Shaping a minibinder against an HxlR-type helix-turn-helix protein

Our target is an HTH hxlR-type domain-containing protein from Lentilactobacillus senioris, possibly just one domain of it.

Target sequence: MAVHDVNFSTYVGLEIIADKWNALILTQLTSEFIPFMELRTAIRGISTFNFLLKLEQLEELNLVASNTDYEYRLTANGQQIQRILAHIETLGRQALNHLATEVN

We start from this 86-residue minibinder: PTLPERIADAYRQVRALAKIAQLARMEKEAGRSPADWLEDGEERMADFREVLASLERTGGPLAEEAVADLSERLRQASELAQEVAG

Modelled complex:
């Protein structure tokens, strides 16, 4: 059986990590609740409104959890995605280093 | 997008506007200026009224019920933002 596309579950995962704001939020959070104000200070270039929409979308995906004090943390799934993002960065750096060696 | 998807998105937007008003109040209570947050919220409230108008033009029982509820939620968020600003 030939495969011409990624399965839907893989596609969803790729869409999550390809979003710049998702990646920034997921790498900034930890398993401990931090106030929205602290998170907002760390991530610049997005409006507060759009930031809150991103956080709600990540909650709907069970990657982020919140409480009634507007504090946010990673869920277990969010921590797994954060680890995946760290590995992607490492591989990306290795690829860039290889390209620099080829040029030089 | 479908009408149910547009309505779900509208609810996400009005919830975010309500959160901005609450966060602005928390900033003011902490002794910090809420001004940047209220400005962002005010601009987005204006944009959201256009979302409501679009849903109202679509018509039908689902859209009409959603617009009524969304309008009340917007009124509550706007009222809080004005109190924080004042």
């Amino acid at each position: 059986m030939a495969v011409h596309d990624v399965n839907f579950s893989t596609y969803v995962g790729l869409e999550i990590i390809a979003d710049k704001w998702n990646a920034l939020i997921l790498t900034q959070l930890t398993s401990e609740f931090i106030p929205f104000m602290e998170l907002r200070t760390a991530i610049r270039g997005i409006s507060t409104f759009n930031f809150l929409l991103k956080l709600e979308q990540l909650e709907e995906l069970n990657l982020v959890a919140s409480n009634t004090d507007y504090e946010y943390r990673l869920t277990a799934n969010g921590q797994q995605i954060q680890r995946i993002l760290a590995h992607i960065e490492t591989l990306g750096r290795q690829a860039l280093n290889h390209l620099a060696t080829e040029v030089n | 997008p479908t009408l149910p998807e547009r309505i779900a998105d509208a609810y996400r937007q009005v919830r975010a506007l309500a959160k901005i008003a609450q966060l602005a109040r928390m900033e003011k209570e902490a002794g910090r200026s809420p001004a940047d947050w209220l400005e962002d919220g005010e601009e987005r409230m204006a944009d959201f009224r256009e979302v409501l108008a679009s849903l109202e033009r679509t018509g039908g029982p689902l859209a009409e019920e959603a617009v009524a509820d969304l309008s009340e939620r917007l009124r509550q968020a706007s009222e809080l933002a004005q109190e924080v600003a004042g």

The site on the target is mostly helical. It offers a hydrophobic surface of Phe36, Met37, Phe49, Leu52 and Leu53, with Tyr70 on a neighbouring strand. Its polar features include Ser47, Thr48 and the acidic Glu56, Glu60 and Asp69. The binder lays its first helix across this surface, with support from its second, and every replacement is made in the binder. All the structures and binding effects here come from computation, and none has been measured.

Our first mutant, p.Met26Arg/p.Asp40Glu/p.Arg44Lys, shows a predicted gain in affinity over the start. In the first helix, Met26 rests against the target's Tyr70; arginine keeps that contact and adds a salt bridge to the target's Asp69. In the second helix, Asp40 only grazes the target, whereas glutamate, one carbon longer, hydrogen-bonds to the backbone of the target's Thr48 and Phe49. Lys44 lies against that phenylalanine, as Arg44 did. The new polar links plausibly explain the gain, though we cannot divide the credit. This becomes the running best.

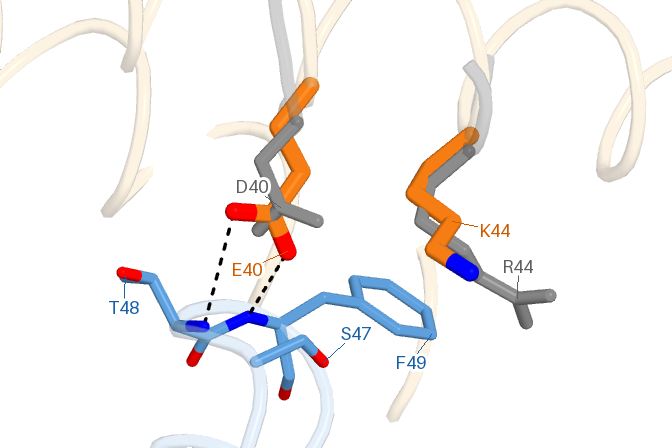
Binder replacements p.Asp40Glu/p.Arg44Lys beside target Ser47, Thr48 and Phe49, with old side chains gray, new ones orange and target residues blue. Dashes in these pictures mark polar contacts in a single prediction; only those that persist from model to model count as bonds in the text.

The p.Ile20Ala/p.Arg26Tyr mutant is predicted to bind far worse. Ile20 sits against the target's Phe49, while the much smaller alanine merely brushes its Leu52. Tyr26 still meets the target's Tyr70 but has no charge to offer Asp69. Either loss could be responsible, and we keep neither replacement.

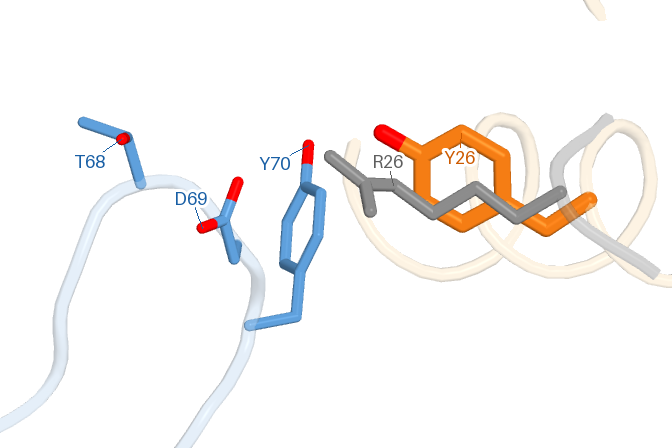
Binder p.Arg26Tyr with target Thr68, Asp69 and Tyr70.

With p.Arg15Tyr/p.Leu17Ala/p.Leu23Met, the binder is expected to hold the target far less firmly. In the running best, Arg15 pairs with the target's Glu56, Leu17 contacts its Phe49, and Leu23 meets its Phe36 and Tyr70. The mutant cannot be placed reliably, so we have no new contacts to read. Losing a charge while reshaping hydrophobic side chains may be too much for the first helix.

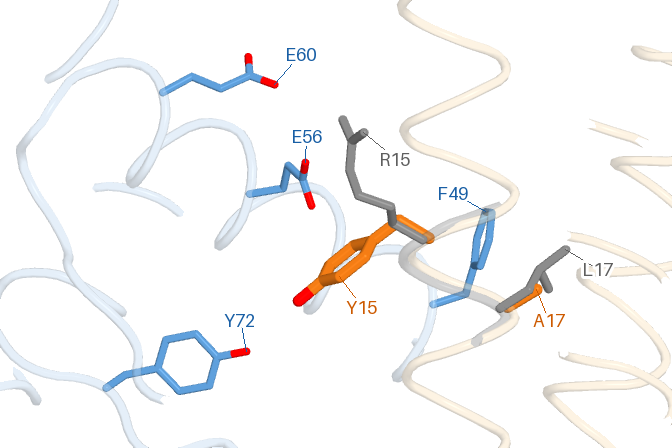
Binder p.Arg15Tyr/p.Leu17Ala, overlaid on the earlier pose, with target Phe49, Glu56, Glu60 and Tyr72.

Next comes p.Leu17Phe/p.Gln22Met/p.Leu23Val: a large predicted loss in affinity, again without a trustworthy pose. The same leucines change, one growing and one shrinking, and Gln22, which lies against the target's Tyr70, loses its polar amide. The new side chains are all hydrophobic, so I infer that shape matters here as well as greasiness.

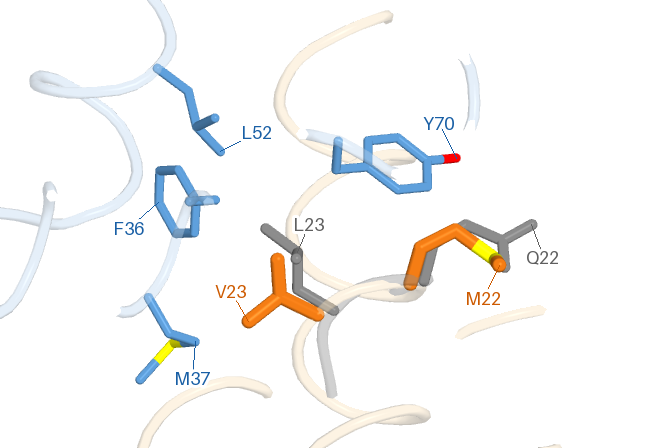
Binder p.Leu23Val/p.Gln22Met with target Phe36, Met37, Leu52 and Tyr70.

The p.Glu27Asp/p.Glu40Arg mutant binds far worse in the model, and its placement is also uncertain. Glu27 has only a glancing contact with the target's Met37, so suspicion falls on the binder's position 40. A carboxylate there can accept hydrogen bonds from the backbone of the target's Thr48 and Phe49, while arginine's side chain is a donor.

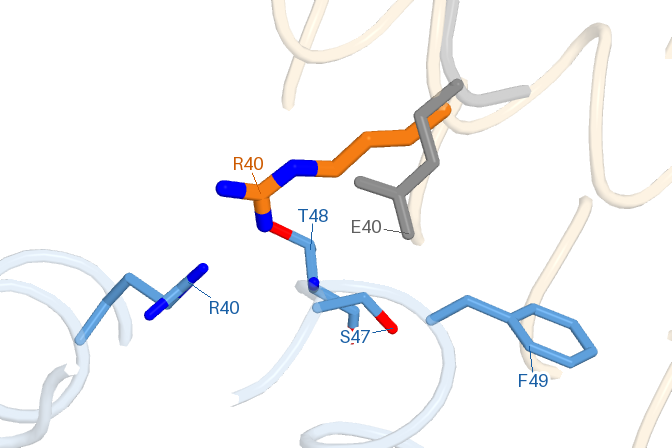
Binder p.Glu40Arg, overlaid on the earlier pose, with the target's Arg40, Ser47, Thr48 and Phe49.

With p.Arg26His/p.Glu27Lys, the predicted hold is weaker. The shorter histidine gives up the target's Asp69 and Tyr70 and only skims its Met37. Lys27 settles against that methionine, and the binder's Gln22 and Trp37 gain hydrogen bonds to the target's Tyr70 and Thr48, respectively. These additions apparently fail to repay the lost arginine, and the running best stands.

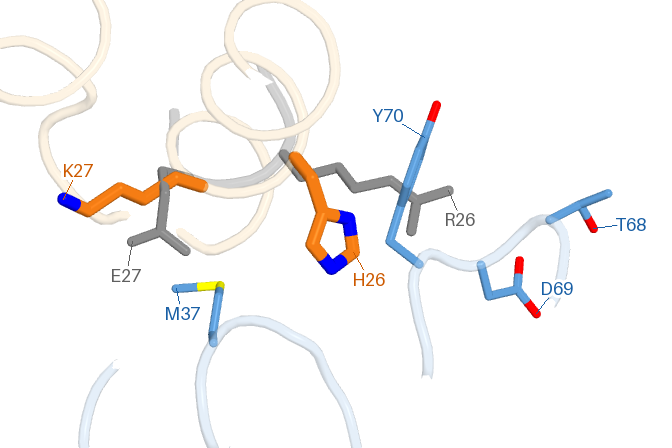
Binder p.Arg26His/p.Glu27Lys with target Met37, Thr68, Asp69 and Tyr70.

For p.Pro4Glu/p.Gln22His, we compute a gain in affinity. Position 4, early in the first helix, makes no lasting target contact either way. His22 lies against the target's Tyr70, as glutamine did, and a ring may suit that aromatic neighbour. The binder's Arg26 adds a hydrogen bond to the backbone of the target's Asp69, while its Lys19 loses a salt bridge to the target's Glu56. The contacts do not settle the cause, but both replacements enter the running best.

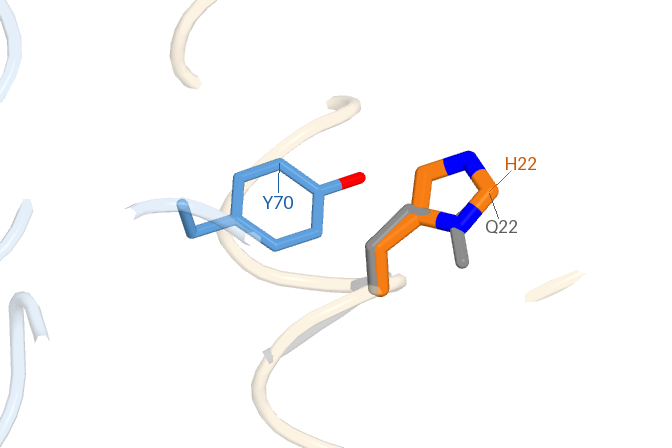
Binder p.Gln22His beside target Tyr70.

The p.Leu17Ile/p.Ile20Asn/p.Glu40His mutant is predicted to bind far worse. All of the original side chains engage the target's Phe49: Leu17 and Ile20 through hydrophobic contact, Glu40 through its backbone. None of their successors keeps a stable contact, and the binder adopts a different pose. Together, these positions seem to fix where it sits.

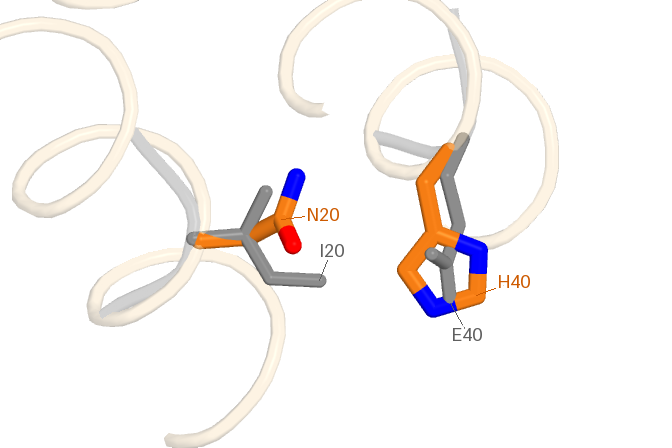
Binder p.Glu40His/p.Ile20Asn, with the old binder overlaid on the new pose and no target residue near enough to draw.

With p.Arg12Tyr/p.Leu17Ser, the modelled grip is much weaker. Tyr12, in the first helix, spreads across the target's Leu53, Glu56, Gln57 and Glu60, but cannot reproduce arginine's salt bridge to Glu60. Small, polar Ser17 hardly reaches the target's Phe49. The binder's Arg15 also loses its pairing with the target's Glu56, although Lys19 picks up that glutamate and the target's Glu59. New contacts, it seems, need not make up for the old ones.

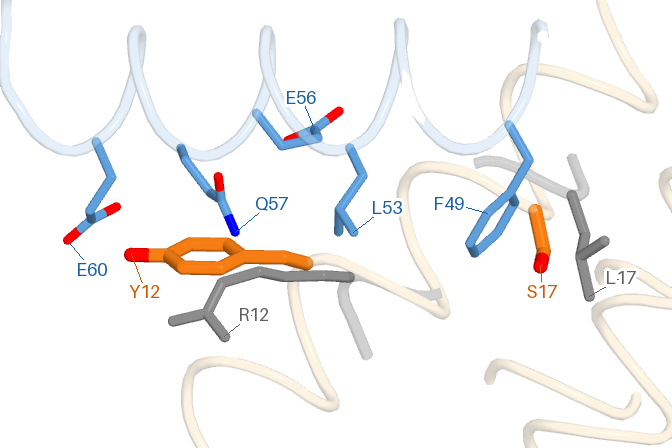
Binder p.Arg12Tyr/p.Leu17Ser with target Phe49, Leu53, Glu56, Gln57 and Glu60.

Mutant p.Arg15Lys/p.His22Trp gives a large computed loss in affinity. Lysine keeps the positive charge, yet scarcely reaches the target's Glu56, which pairs with the binder's Lys19 instead. Trp22 still meets the target's Tyr70, but the binder's Arg26 loses both that tyrosine and its salt bridge to Asp69. The bulky indole may be crowding out its neighbour.

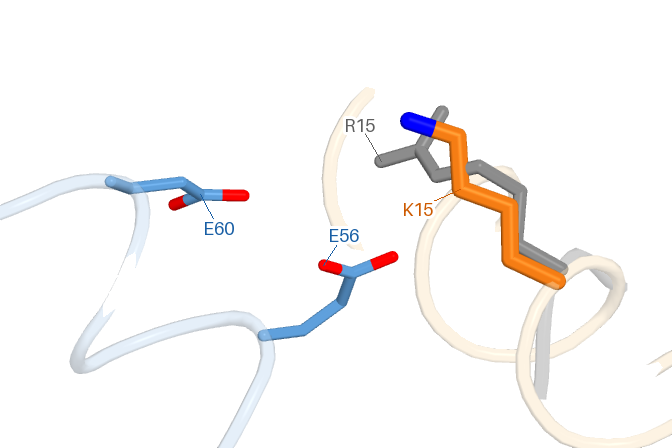
Binder p.Arg15Lys with target Glu56 and Glu60.

The p.Thr2Ser/p.Trp37Leu mutant is predicted to bind better. Position 2, in the opening loop, has no persistent contact before or after. In the second helix, Trp37 touches the target's Phe36, Met37 and Thr48; leucine lets go of Phe36 and keeps the others, and the binder's Ile20 now reaches Thr48 too. A smaller side chain may let the helices seat more closely, although it is not tested alone. We carry both replacements into the running best.

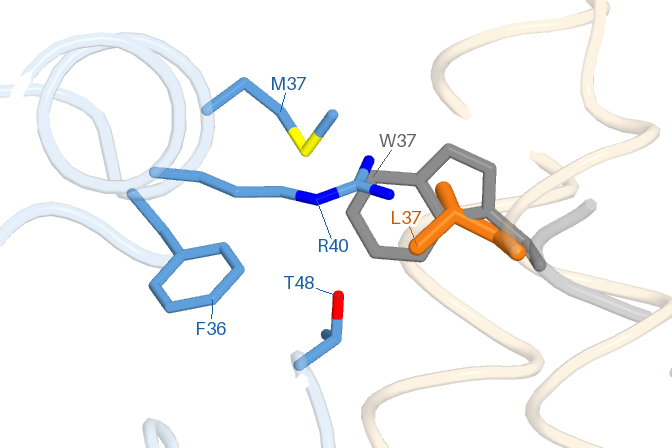
Binder p.Trp37Leu with the target's Phe36, Met37, Arg40 and Thr48.

With p.Arg26His/p.Glu27Val, the binder is expected to hold far less firmly. Val27 preserves glutamate's contact with the target's Met37, but His26 makes no dependable contact, abandoning the target's Asp69 and Tyr70. Histidine has now lost these partners in both settings, which suggests that this position needs arginine's reach and charge.

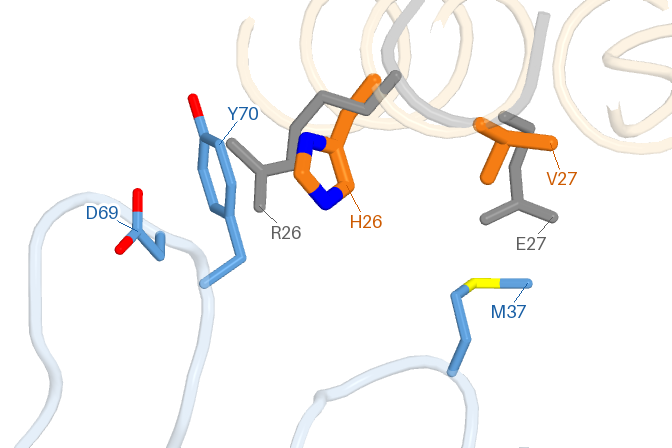
Binder p.Arg26His/p.Glu27Val with target Met37, Asp69 and Tyr70.

For p.Arg12Lys/p.Arg26Gln/p.Glu40Met, the prediction is a loss in affinity. Lys12 retains the salt bridge to the target's Glu60 but leaves its Glu56. Gln26 keeps the target's Tyr70 and the backbone hydrogen bond to Asp69, without the salt bridge. Met40 lies against the target's Thr48 and Phe49, forfeiting glutamate's hydrogen bonds to their backbone and to Ser47 and Thr48. Each replacement does only part of the old job, which probably explains the decline.

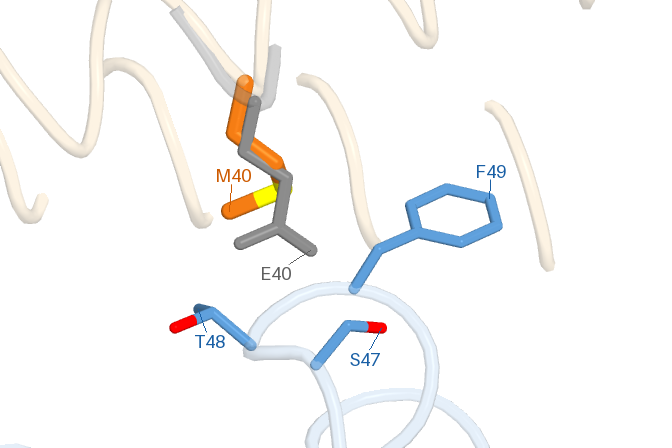
Binder p.Glu40Met with target Ser47, Thr48 and Phe49.

The p.Ala16Tyr/p.Lys19Met mutant binds far worse in the model, with no reliable pose. In the running best, Ala16 tucks against the target's Phe49 and Leu53, and Lys19 runs along its Leu52 and Tyr70. A tyrosine may simply not fit in the alanine's space, though the lost lysine charge could also contribute.

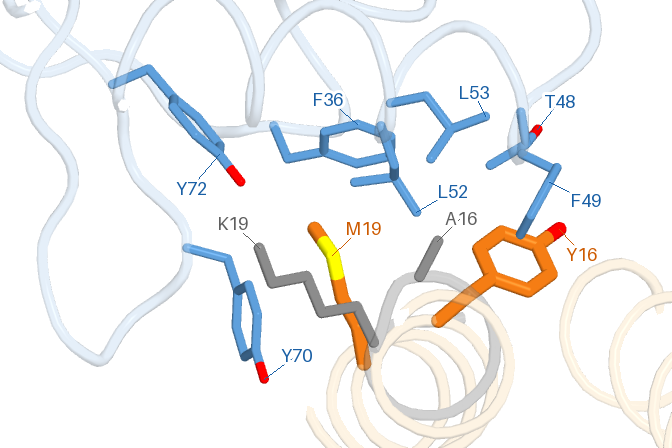
Binder p.Ala16Tyr/p.Lys19Met with target Phe36, Thr48, Phe49, Leu52, Leu53, Tyr70 and Tyr72.

With p.Arg12Tyr/p.Lys19Asn, the predicted hold is weaker. Asn19 keeps lysine's contacts with the target's Leu52 and Tyr70. Tyr12 touches the target's Glu56 and Gln57, but again the salt bridge to Glu60 disappears. That is the clearest loss, and it suggests that this acidic patch prefers a positive partner.

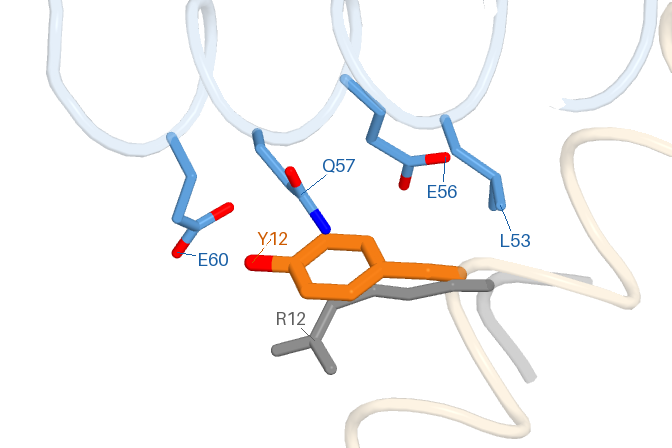
Binder p.Arg12Tyr with target Leu53, Glu56, Gln57 and Glu60.

Mutant p.Arg15Tyr/p.Glu27Leu shows a large predicted loss in affinity. Leu27 maintains contact with the target's Met37, while Tyr15 only grazes the target's Glu56, leaving the salt bridge to the binder's Lys19. The binder's Ala16, Ile20 and Leu37 each shed a contact too. As with lysine at position 15, a stand-in bridge from Lys19 does not appear to compensate.

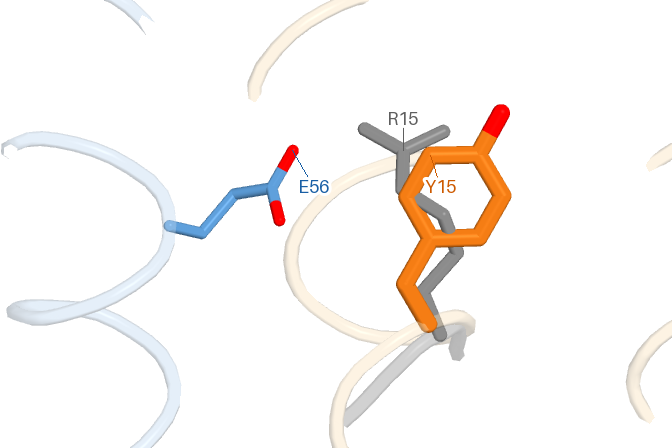
Binder p.Arg15Tyr beside target Glu56.

The p.Glu40Met/p.Lys44Trp mutant is predicted to bind far worse. Both new side chains contact the target's Phe49, as Lys44 did, but methionine again removes the hydrogen bonds around the target's Ser47 and Thr48. The binder's Arg26 also loses its backbone hydrogen bond to the target's Asp69. Despite new salt bridges from the binder's Arg15 and Lys19, hydrophobic bulk looks like a poor exchange for the glutamate.

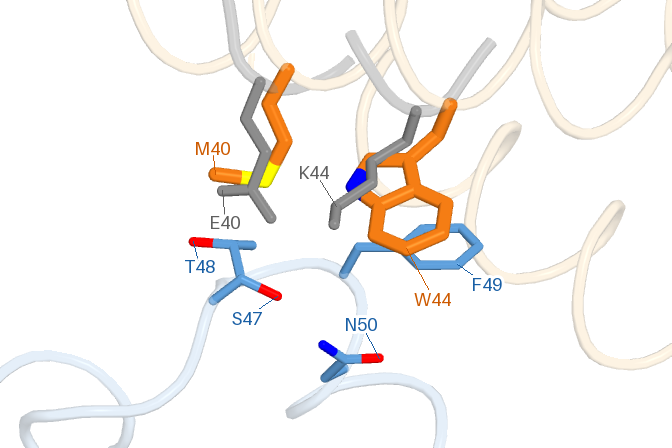
Binder p.Glu40Met/p.Lys44Trp with target Ser47, Thr48, Phe49 and Asn50.

The best design overall therefore carries p.Thr2Ser/p.Pro4Glu/p.Gln22His/p.Met26Arg/p.Trp37Leu/p.Asp40Glu/p.Arg44Lys. It is predicted to bind far better than the start, with a confidently modelled interface.

Final sequence: PSLEERIADAYRQVRALAKIAHLARREKEAGRSPADLLEEGEEKMADFREVLASLERTGGPLAEEAVADLSERLRQASELAQEVAG

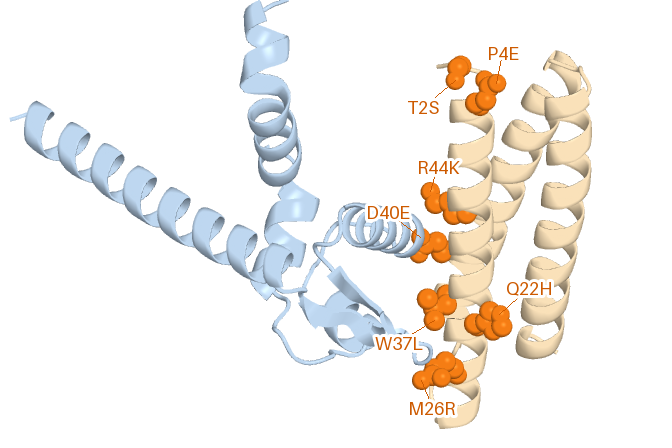
The whole final complex, with the target pale blue, the binder pale orange and side chains that differ from the start as orange spheres.

So what does this target want? Since replacements always came in groups, these preferences are inferences. The predictions favor a closely fitted hydrophobic centre: small Ala16 and aliphatic Leu17 and Ile20 on the binder against the target's Phe49, with Leu23 against its Phe36, Met37 and Tyr70. They also favor the binder's Lys19 and His22 along that tyrosine, a modestly sized Leu37 by the target's Met37 and Thr48, and Lys44 by its Phe49.

Around that centre, they favor long, charged side chains. The binder's Arg12, Arg15 and Arg26 pair with the target's Glu60, Glu56 and Asp69, respectively, and the binder's Glu40 accepts hydrogen bonds from the target's Ser47 to Phe49 stretch. The predictions argue against shortening or neutralizing those arginines, giving up that glutamate, shrinking the central hydrophobic residues or making them polar, and putting large aromatic side chains at binder positions 16, 22 or 44.